The target was an XRE family transcriptional regulator, or possibly one domain of it, from a family that typically binds DNA through a helix-turn-helix fold. Its sequence was: MNKNKLVSKMKWFGDRNEDLAEAIGISPQRFSAKLNGTGGAEFTMSEIRAIKIRYNLTAEEVDEIFFCE

The binder was a nanobody, a single antibody domain that contacts its target mainly through three loops, CDR1 to CDR3. The starting sequence was: QVQLVETGGGLVQAGGSLRLSCAASGSTSSLRTVGWFRQAPGKEREFVATIRWRNGRTYYADSVKGRFTISRDNGKNMVYLQMHSLKPEDTAIYYCAATTTTPTTRNNPEAYWGQGTQVTVSS

Predicted starting complex, target first:
Amino acid sequence: MNKNKLVSKMKWFGDRNEDLAEAIGISPQRFSAKLNGTGGAEFTMSEIRAIKIRYNLTAEEVDEIFFCE
Amino acid sequence: QVQLVETGGGLVQAGGSLRLSCAASGSTSSLRTVGWFRQAPGKEREFVATIRWRNGRTYYADSVKGRFTISRDNGKNMVYLQMHSLKPEDTAIYYCAATTTTPTTRNNPEAYWGQGTQVTVSS
Repeated sequence: MNKNKLVSKMKWFGDRNEDLAEAIGISPQRFSAKLNGTGGAEFTMSEIRAIKIRYNLTAEEVDEIFFCE
Repeated sequence: QVQLVETGGGLVQAGGSLRLSCAASGSTSSLRTVGWFRQAPGKEREFVATIRWRNGRTYYADSVKGRFTISRDNGKNMVYLQMHSLKPEDTAIYYCAATTTTPTTRNNPEAYWGQGTQVTVSS
């Protein structure tokens, strides 16, 4: 997952960690762990889908954020 | 619905300055962010700057940091992009863009775009 690309989307849409965490149904602590990869934490496919819908991400953007680098 | 109208584009020499304005109208009580994107011919639209409506927090693309300043006038629903030290590579159509949402997570944010204003920086 590319943290910088996700954070850039969050800044454009005006979301803090707690805002996006709430939108995808997880605690801010769980969100932070997934964002930073703490303990191997990753977003689930349902969470990725929720982020895609929230930001109206294209397929390329989903790939670049979640499935590259 | 939010309507955005850009003004202030034009031709300027390298090293010069220009100020873009964006007037927001319609359902402006739901504004979350307002910002600027630009698109040069044959290139993808790229982020320039944004300002969060509630607290005035700003973010800039690295390519414009220190040269461009985004500001707002909430009383008039106006957003400004002050551009200094302009370079030929800043030549693009500049779009005002806004996101809207409630503060809750129930509604996904929506994005609205202006028609764009041309900025041309001659060398």

Residues are numbered sequentially along each chain. The site considered here combined helical residues (Lys5, Ser8, Lys11, Trp12, Phe13, Ile53, Arg54 and Glu64) with loop residues (Gly14, Asp15, Arg16 and Asn56). It therefore offered two neighbouring aromatic side chains, several basic groups and a few acidic ones. Both the structures and the binding outcomes described below were computed, not measured, and only experiments could confirm them.

The starting design could not be placed against the target with confidence, so its contacts were unknown. Each step was compared with the working design, meaning the best one reached so far.

## Step 1: Thr105→Gly and Pro109→Glu

Both substitutions fell in CDR3 of the binder. Thr105→Gly removed a side chain, and Pro109→Glu replaced a rigid, uncharged residue with an acidic one. The pair ranked worse than the starting design, which remained the working design. Neither version gave a reliable placement, so no contact could explain the result. The added flexibility and the new charge may each have been unfavourable, but the two effects could not be separated.

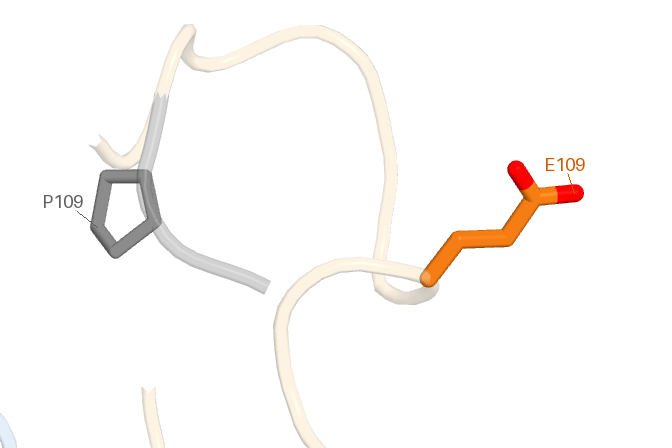
Close-up of Pro109→Glu, with the old side chain in gray and the new one in orange, the old binder laid onto the new pose; no target residue (blue elsewhere) is close enough to be drawn. Each close-up shows one of several predicted models, with close polar atoms joined by dashes; only those that persist from model to model count as bonds in the text.

## Step 2: Gly35→Gln and Tyr59→Ile

Gly35→Gln put a long polar side chain at a CDR1 position that had none, while Tyr59→Ile exchanged an aromatic residue in CDR2 for an aliphatic one. Together they made a poorer predicted binder, and the starting design was kept. The contacts were again unresolved before and after. Added bulk at 35 or the lost aromatic ring at 59 could have contributed, but the paired test did not show which.

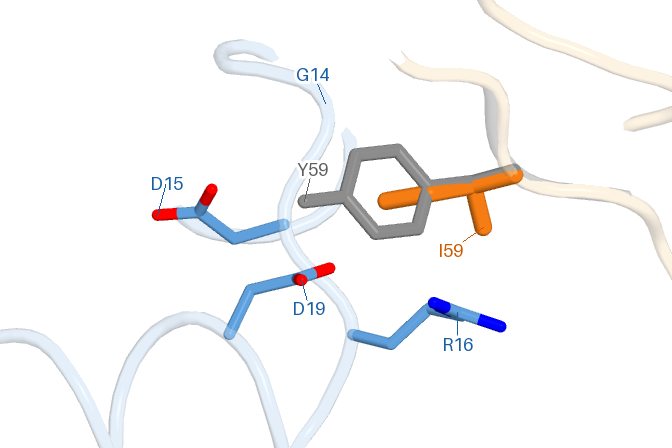
Close-up of Tyr59→Ile, the old binder laid onto the new pose, with target residues Gly14, Asp15, Arg16 and Asp19.

## Step 3: Gly35→Tyr

This single substitution placed a large aromatic side chain at the same CDR1 glycine. It was predicted to be damaging, and the working design did not change. No dependable contact was available for either residue. The likeliest inference is one of size: position 35 may have had little room for a side chain.

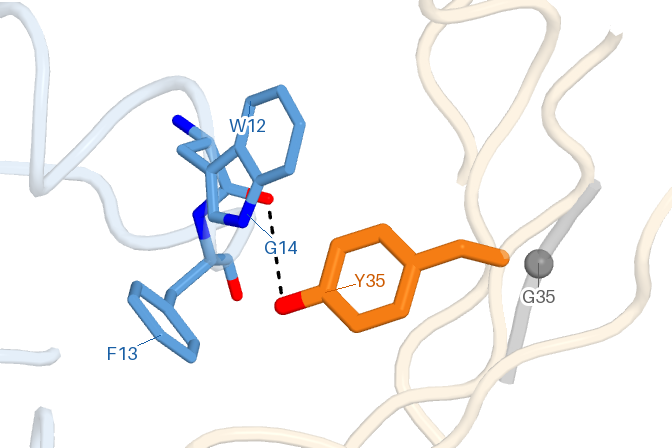
Close-up of Gly35→Tyr, the old binder laid onto the new pose, with target residues Trp12, Phe13 and Gly14.

## Step 4: Tyr59→Leu

Here the CDR2 tyrosine was replaced on its own by leucine, which is hydrophobic but not aromatic. The variant was predicted to bind more weakly, so Tyr59 stayed. With no trustworthy pose on either side of the change, the contacts could not account for this. It may be that greasy character alone did not make up for the missing ring.

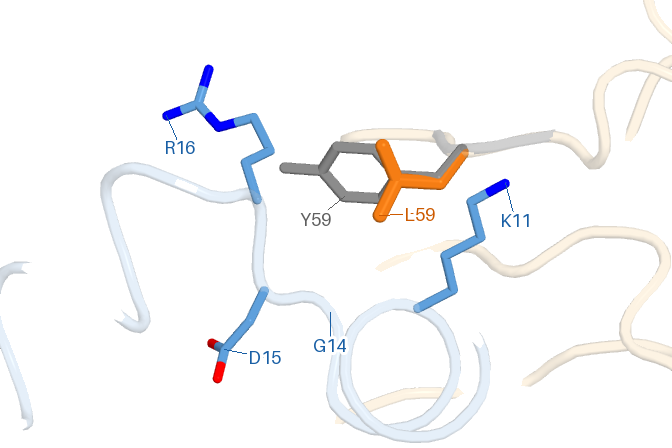
Close-up of Tyr59→Leu, the old binder laid onto the new pose, with target residues Lys11, Gly14, Asp15 and Arg16.

## Step 5: Tyr59→Phe

Tyr59→Phe kept the ring in CDR2 and removed only its hydroxyl group. It ranked better and became the working design. Phe59 was now modelled against Lys11, Gly14, Asp15 and Arg16 of the target. Tyr59 had no reliable contacts for comparison, but the result suggests that this position favoured an aromatic side chain without the extra polar group.

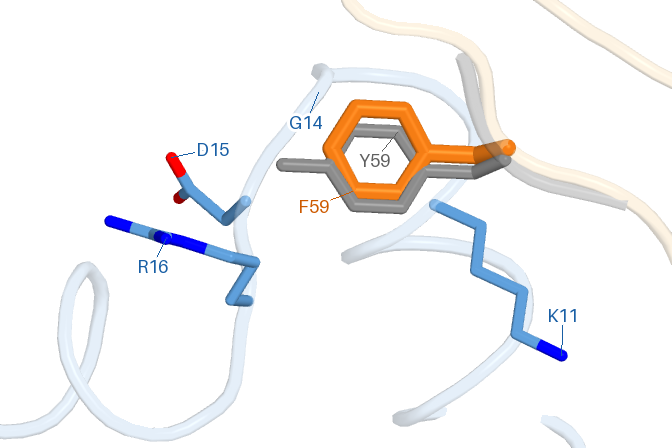
Close-up of Tyr59→Phe, the old binder laid onto the new pose, with target residues Lys11, Gly14, Asp15 and Arg16.

## Step 6: Arg57→Asp and Thr99→Leu

Arg57→Asp reversed a charge in CDR2, and Thr99→Leu made a CDR3 side chain larger and more hydrophobic. The pair was predicted to be strongly advantageous and was carried forward. Arg57 had lain against the target's Arg16, like charge facing like, whereas Asp57 formed a salt bridge with it. Residue 99 rested on Trp12 and Phe13 both before and after.

Elsewhere, the binder's Glu44 gained a salt bridge with Lys5 and Pro109 met Phe13, while Phe59 lost its contact with Asp15. Replacing a repulsion with an attraction probably helped, though the benefit could not be divided between the two substitutions.

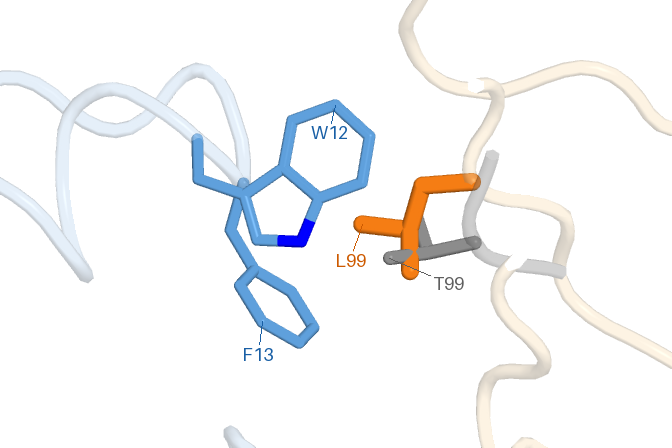
Close-up of Thr99→Leu with target residues Trp12 and Phe13.

## Step 7: Thr50→Arg

This substitution exchanged a small polar CDR2 side chain for a long, positively charged one. It ranked far worse, and Thr50 was retained. Thr50 had sat against Trp12. Arg50 did so too and added a hydrogen bond to the backbone of Lys11, but the whole pose shifted. The binder's Arg32 lost its salt bridge with Asp15, and Thr33 lost its hydrogen bond to the backbone of Trp12. Arginine's size and charge may have been hard to fit here, outweighing the bond it gained.

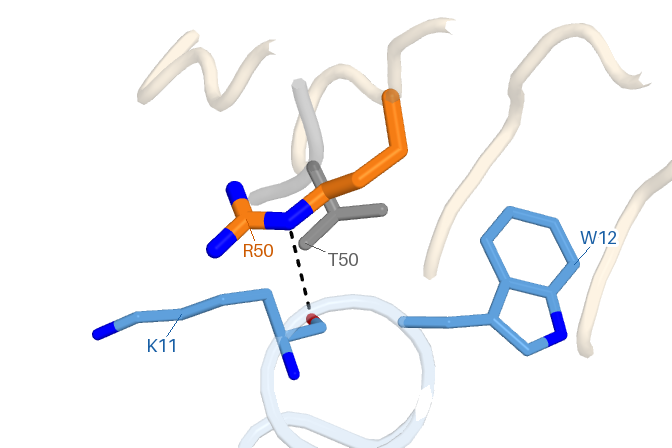
Close-up of Thr50→Arg with target residues Lys11 and Trp12.

## Step 8: Ala97→Ile

Ala97→Ile enlarged a small hydrophobic side chain in CDR3. The variant was predicted to bind far more weakly, and the working design stood. Both residues touched Trp12, so the listed contacts did not explain so large a drop. Crowding by the bulkier isoleucine is a plausible inference, but no more than that.

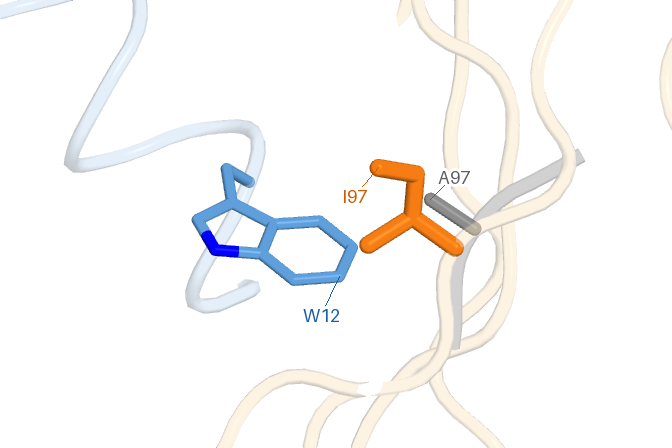
Close-up of Ala97→Ile with target residue Trp12.

## Step 9: Asn108→Ser

Asn108→Ser shortened a polar side chain in CDR3. It was predicted to be tolerated, ranking about level with the working design, and was not adopted. Asparagine and serine alike made only marginal contact with the target's Asn56, and neighbouring Pro109 lost its own contact with that residue. Residue 108 probably lay too far toward the edge for its side chain to matter much.

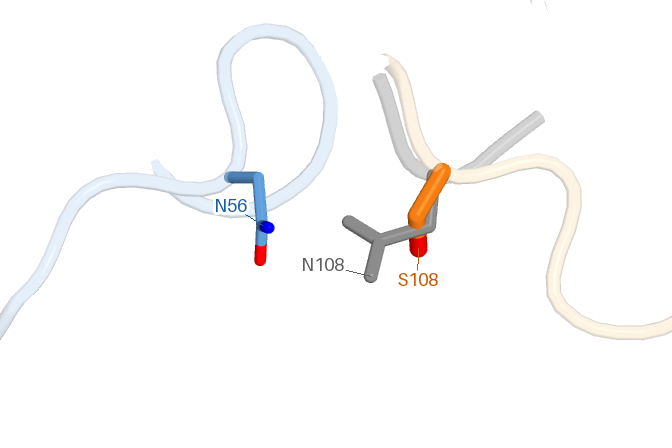
Close-up of Asn108→Ser with target residue Asn56.

## Step 10: Asp57→Glu and Thr58→Val

Asp57→Glu lengthened an acidic CDR2 side chain without altering its charge, and Thr58→Val replaced a polar residue with a hydrophobic one. The combination was predicted to be severely damaging, and Asp57 and Thr58 were kept. Glu57 preserved the salt bridge with Arg16, while residue 58 lost a slight contact with the same arginine. Arg32 no longer paired with Asp15, nor Thr33 with the backbone of Trp12. Keeping the charge was evidently not enough in this pair, but which substitution did the harm remained open.

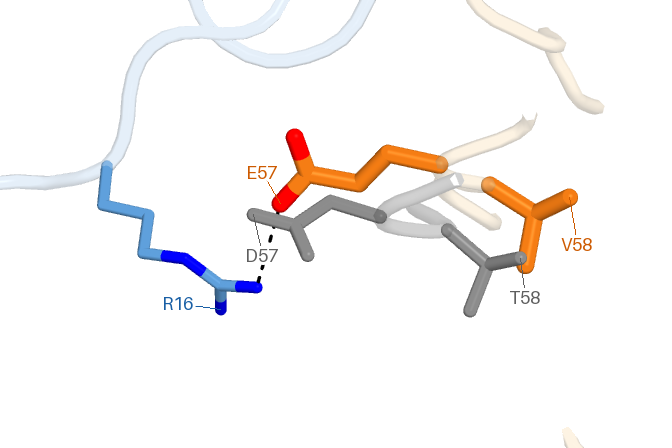
Close-up of Asp57→Glu and Thr58→Val with target residue Arg16.

## Step 11: Phe59→Asn and Pro109→Ala

Phe59→Asn put a small polar side chain in place of the CDR2 aromatic, and Pro109→Ala trimmed a CDR3 residue. This pair made a far poorer predicted binder and was dropped. Phe59 had covered Lys11, Gly14 and Arg16, and Pro109 had touched Phe13 and Asn56. The new version could not be placed reliably. Loss of hydrophobic surface is a reasonable inference, with the share owed to each position unknown.

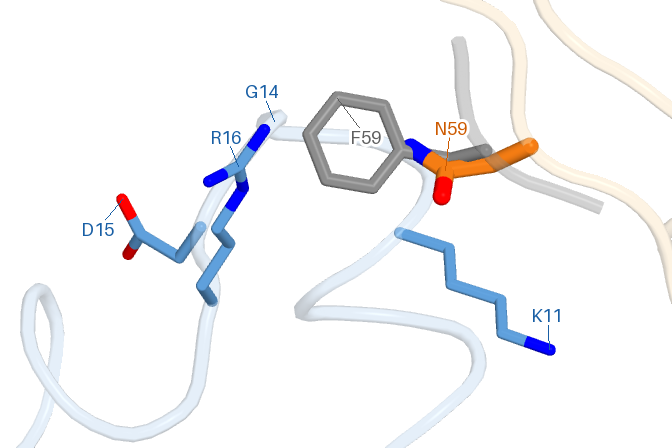
Close-up of Phe59→Asn with target residues Lys11, Gly14, Asp15 and Arg16.

## Step 12: Thr33→Met and Pro109→His

Thr33→Met introduced a longer, hydrophobic side chain in CDR1, and Pro109→His an aromatic, polar one in CDR3. The pair ranked better and became the working design. Thr33 had bonded to the backbone of Trp12 and touched Phe13; Met33 gave up that bond and lay against Phe13 and Gly14. His109 kept the contact with Phe13 but not the one with Asn56.

The Arg32–Asp15 salt bridge also disappeared, and Glu44 came near the target's like-charged Glu64. Greater hydrophobic contact may have outweighed these losses, although neither substitution was tested alone.

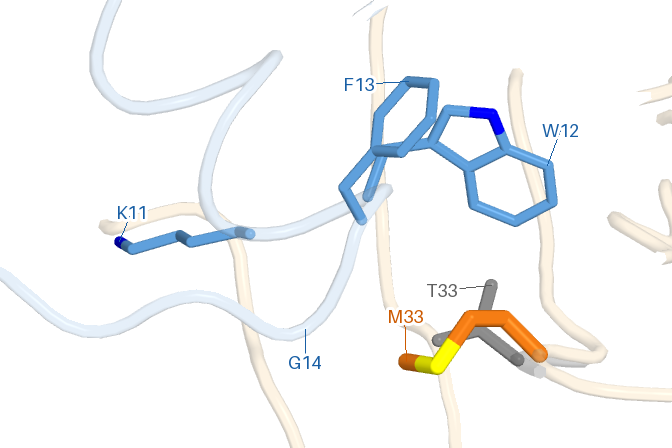
Close-up of Thr33→Met with target residues Lys11, Trp12, Phe13 and Gly14.

## Step 13: Arg106→Pro and Asn108→Ile

These CDR3 substitutions removed a positive charge at 106 and a polar side chain at 108. Together they left the predicted ranking essentially unchanged, and the working design was retained. None of the four side chains held a lasting contact with the target, which probably explains the small effect.

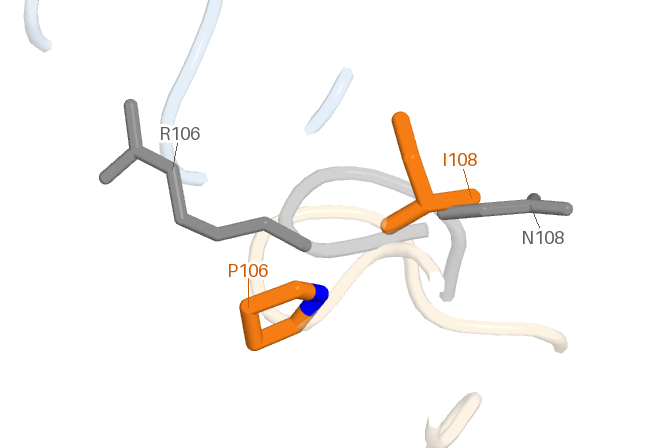
Close-up of Arg106→Pro and Asn108→Ile, with no target residue close enough to be drawn.

## Step 14: Leu99→Val

Leu99→Val shortened a hydrophobic CDR3 side chain slightly. Even so, it ranked far worse, and Leu99 was kept. Leucine had reached both Trp12 and Phe13, whereas valine met only Trp12, and His109 lost its contact with Phe13 as well. Because this substitution was made alone, it suggests that leucine's extra size was important at 99.

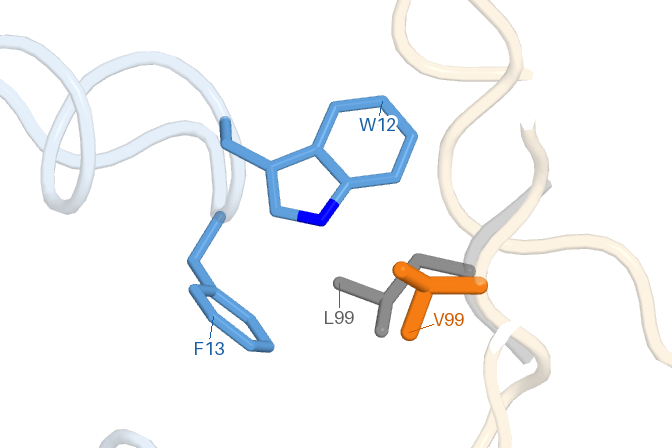
Close-up of Leu99→Val with target residues Trp12 and Phe13.

## Step 15: Val34→Tyr and His109→Trp

Val34→Tyr enlarged a CDR1 side chain and added a hydroxyl, while His109→Trp brought in the largest aromatic residue in CDR3. The pair was predicted to bind much more weakly, so both original residues stayed. Position 34 made only slight contact with Trp12 either way. Trp109 kept Phe13 and added Tyr55 and Asn56, with a hydrogen bond to the backbone of Tyr55. More contacts thus did not bring a better prediction; excess bulk at one or both positions may have been the cost.

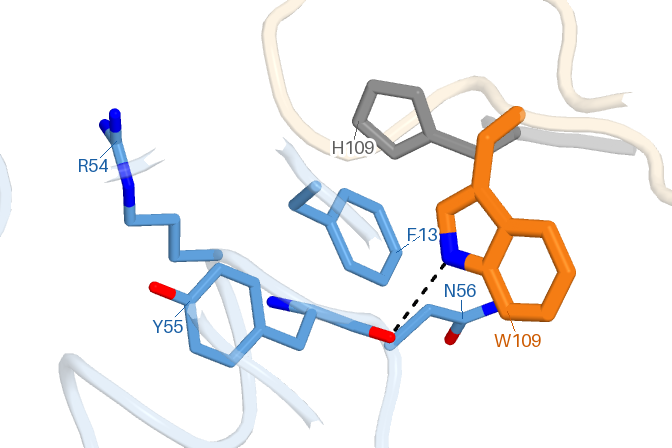
Close-up of His109→Trp with target residues Phe13, Arg54, Tyr55 and Asn56.

## Step 16: Met33→Asn and His109→Leu

Met33→Asn made the CDR1 position polar, and His109→Leu made the CDR3 position aliphatic. Together they were predicted to be damaging, and the working design was unchanged. Asn33 bonded to the backbone of Trp12 but lost methionine's contacts with Phe13 and Gly14. Leu109 still touched Phe13, while the binder's Arg52 lost its hydrogen bond to the backbone of Gly14. The lost hydrophobic contact at 33 may have mattered, but the pair left this unproven.

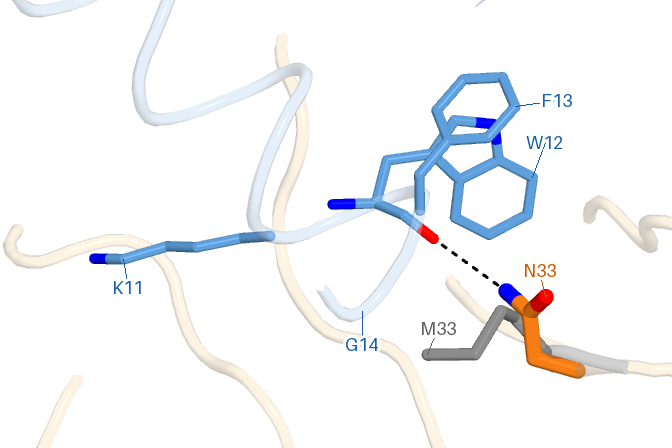
Close-up of Met33→Asn with target residues Lys11, Trp12, Phe13 and Gly14.

## Step 17: Arg32→Phe and Leu99→Asp

Arg32→Phe traded a charged CDR1 side chain for an aromatic one, and Leu99→Asp put an acidic group where CDR3 had a hydrophobic one. The result was a far poorer predicted binder, and neither was adopted. Arg32 had bonded to the backbone of Phe13; Phe32 lay against that residue instead. Asp99 still touched Phe13 and formed a hydrogen bond to Trp12. A charged group probably suited this aromatic surface less well than leucine, though the change at 32 may also have contributed.

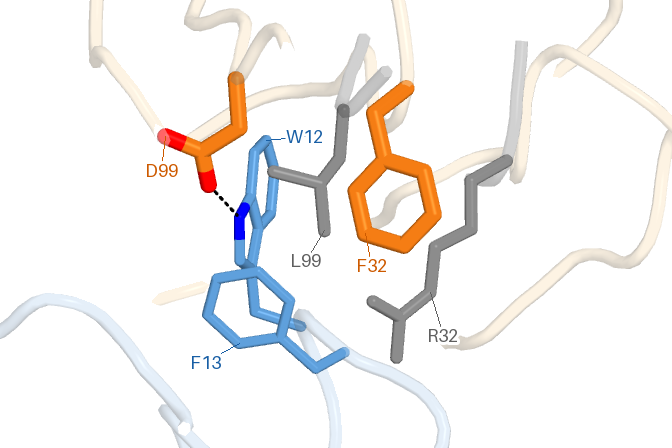
Close-up of Leu99→Asp and Arg32→Phe with target residues Trp12 and Phe13.

## The resulting design

The best design overall was the one reached at Step 12, carrying Thr33→Met, Arg57→Asp, Tyr59→Phe, Thr99→Leu and Pro109→His. It ranked far better than the start, and its interface was modelled with confidence. Its sequence was: QVQLVETGGGLVQAGGSLRLSCAASGSTSSLRMVGWFRQAPGKEREFVATIRWRNGDTFYADSVKGRFTISRDNGKNMVYLQMHSLKPEDTAIYYCAALTTTPTTRNNHEAYWGQGTQVTVSS

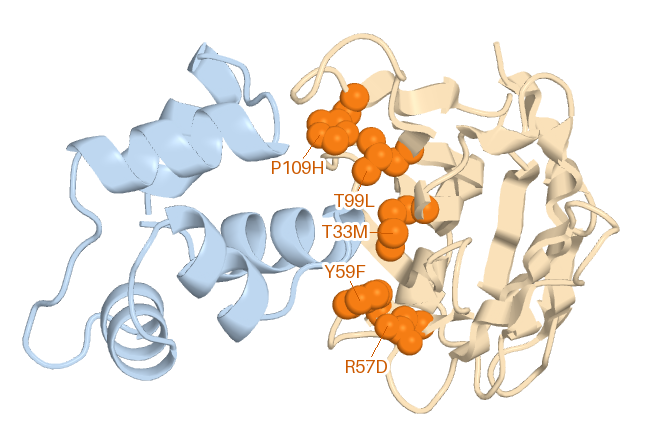
The whole final complex, with the target in pale blue, the binder in pale orange and the side chains that differ from the start as orange spheres.

## What this target wants from a binder

The predictions favoured a hydrophobic centre over Trp12 and Phe13. Leu99 carried the clearest lesson, since even valine ranked far worse. Ala97 and Thr50, both against Trp12, appeared to need small side chains. Position 59 favoured phenylalanine, which covered Lys11, Gly14 and Arg16; tyrosine and leucine both ranked below it.

Met33 and His109 worked together against Phe13, but their separate contributions remained unknown. Polar asparagine at 33, and glutamate, alanine, tryptophan or leucine at 109, appeared only in pairs that ranked worse.

Around this centre, charge and polar contacts seemed to play a supporting part. In the final model, Glu44 and Asp62 formed salt bridges with Lys5 and Lys11, and Arg32 and Arg52 bonded to the backbones of Phe13 and Gly14. Asp57 entered with a salt bridge to Arg16, but that contact was not among those of the final model, so its value is less certain.

The predictions advised against side chains at Gly35, bulk at 50 or 97, and loss of the aromatic ring at 59. Positions 106 and 108 seemed to offer little to gain. A new hydrogen bond or a wider contact was no guarantee of improvement when it disturbed the fit around Trp12 and Phe13.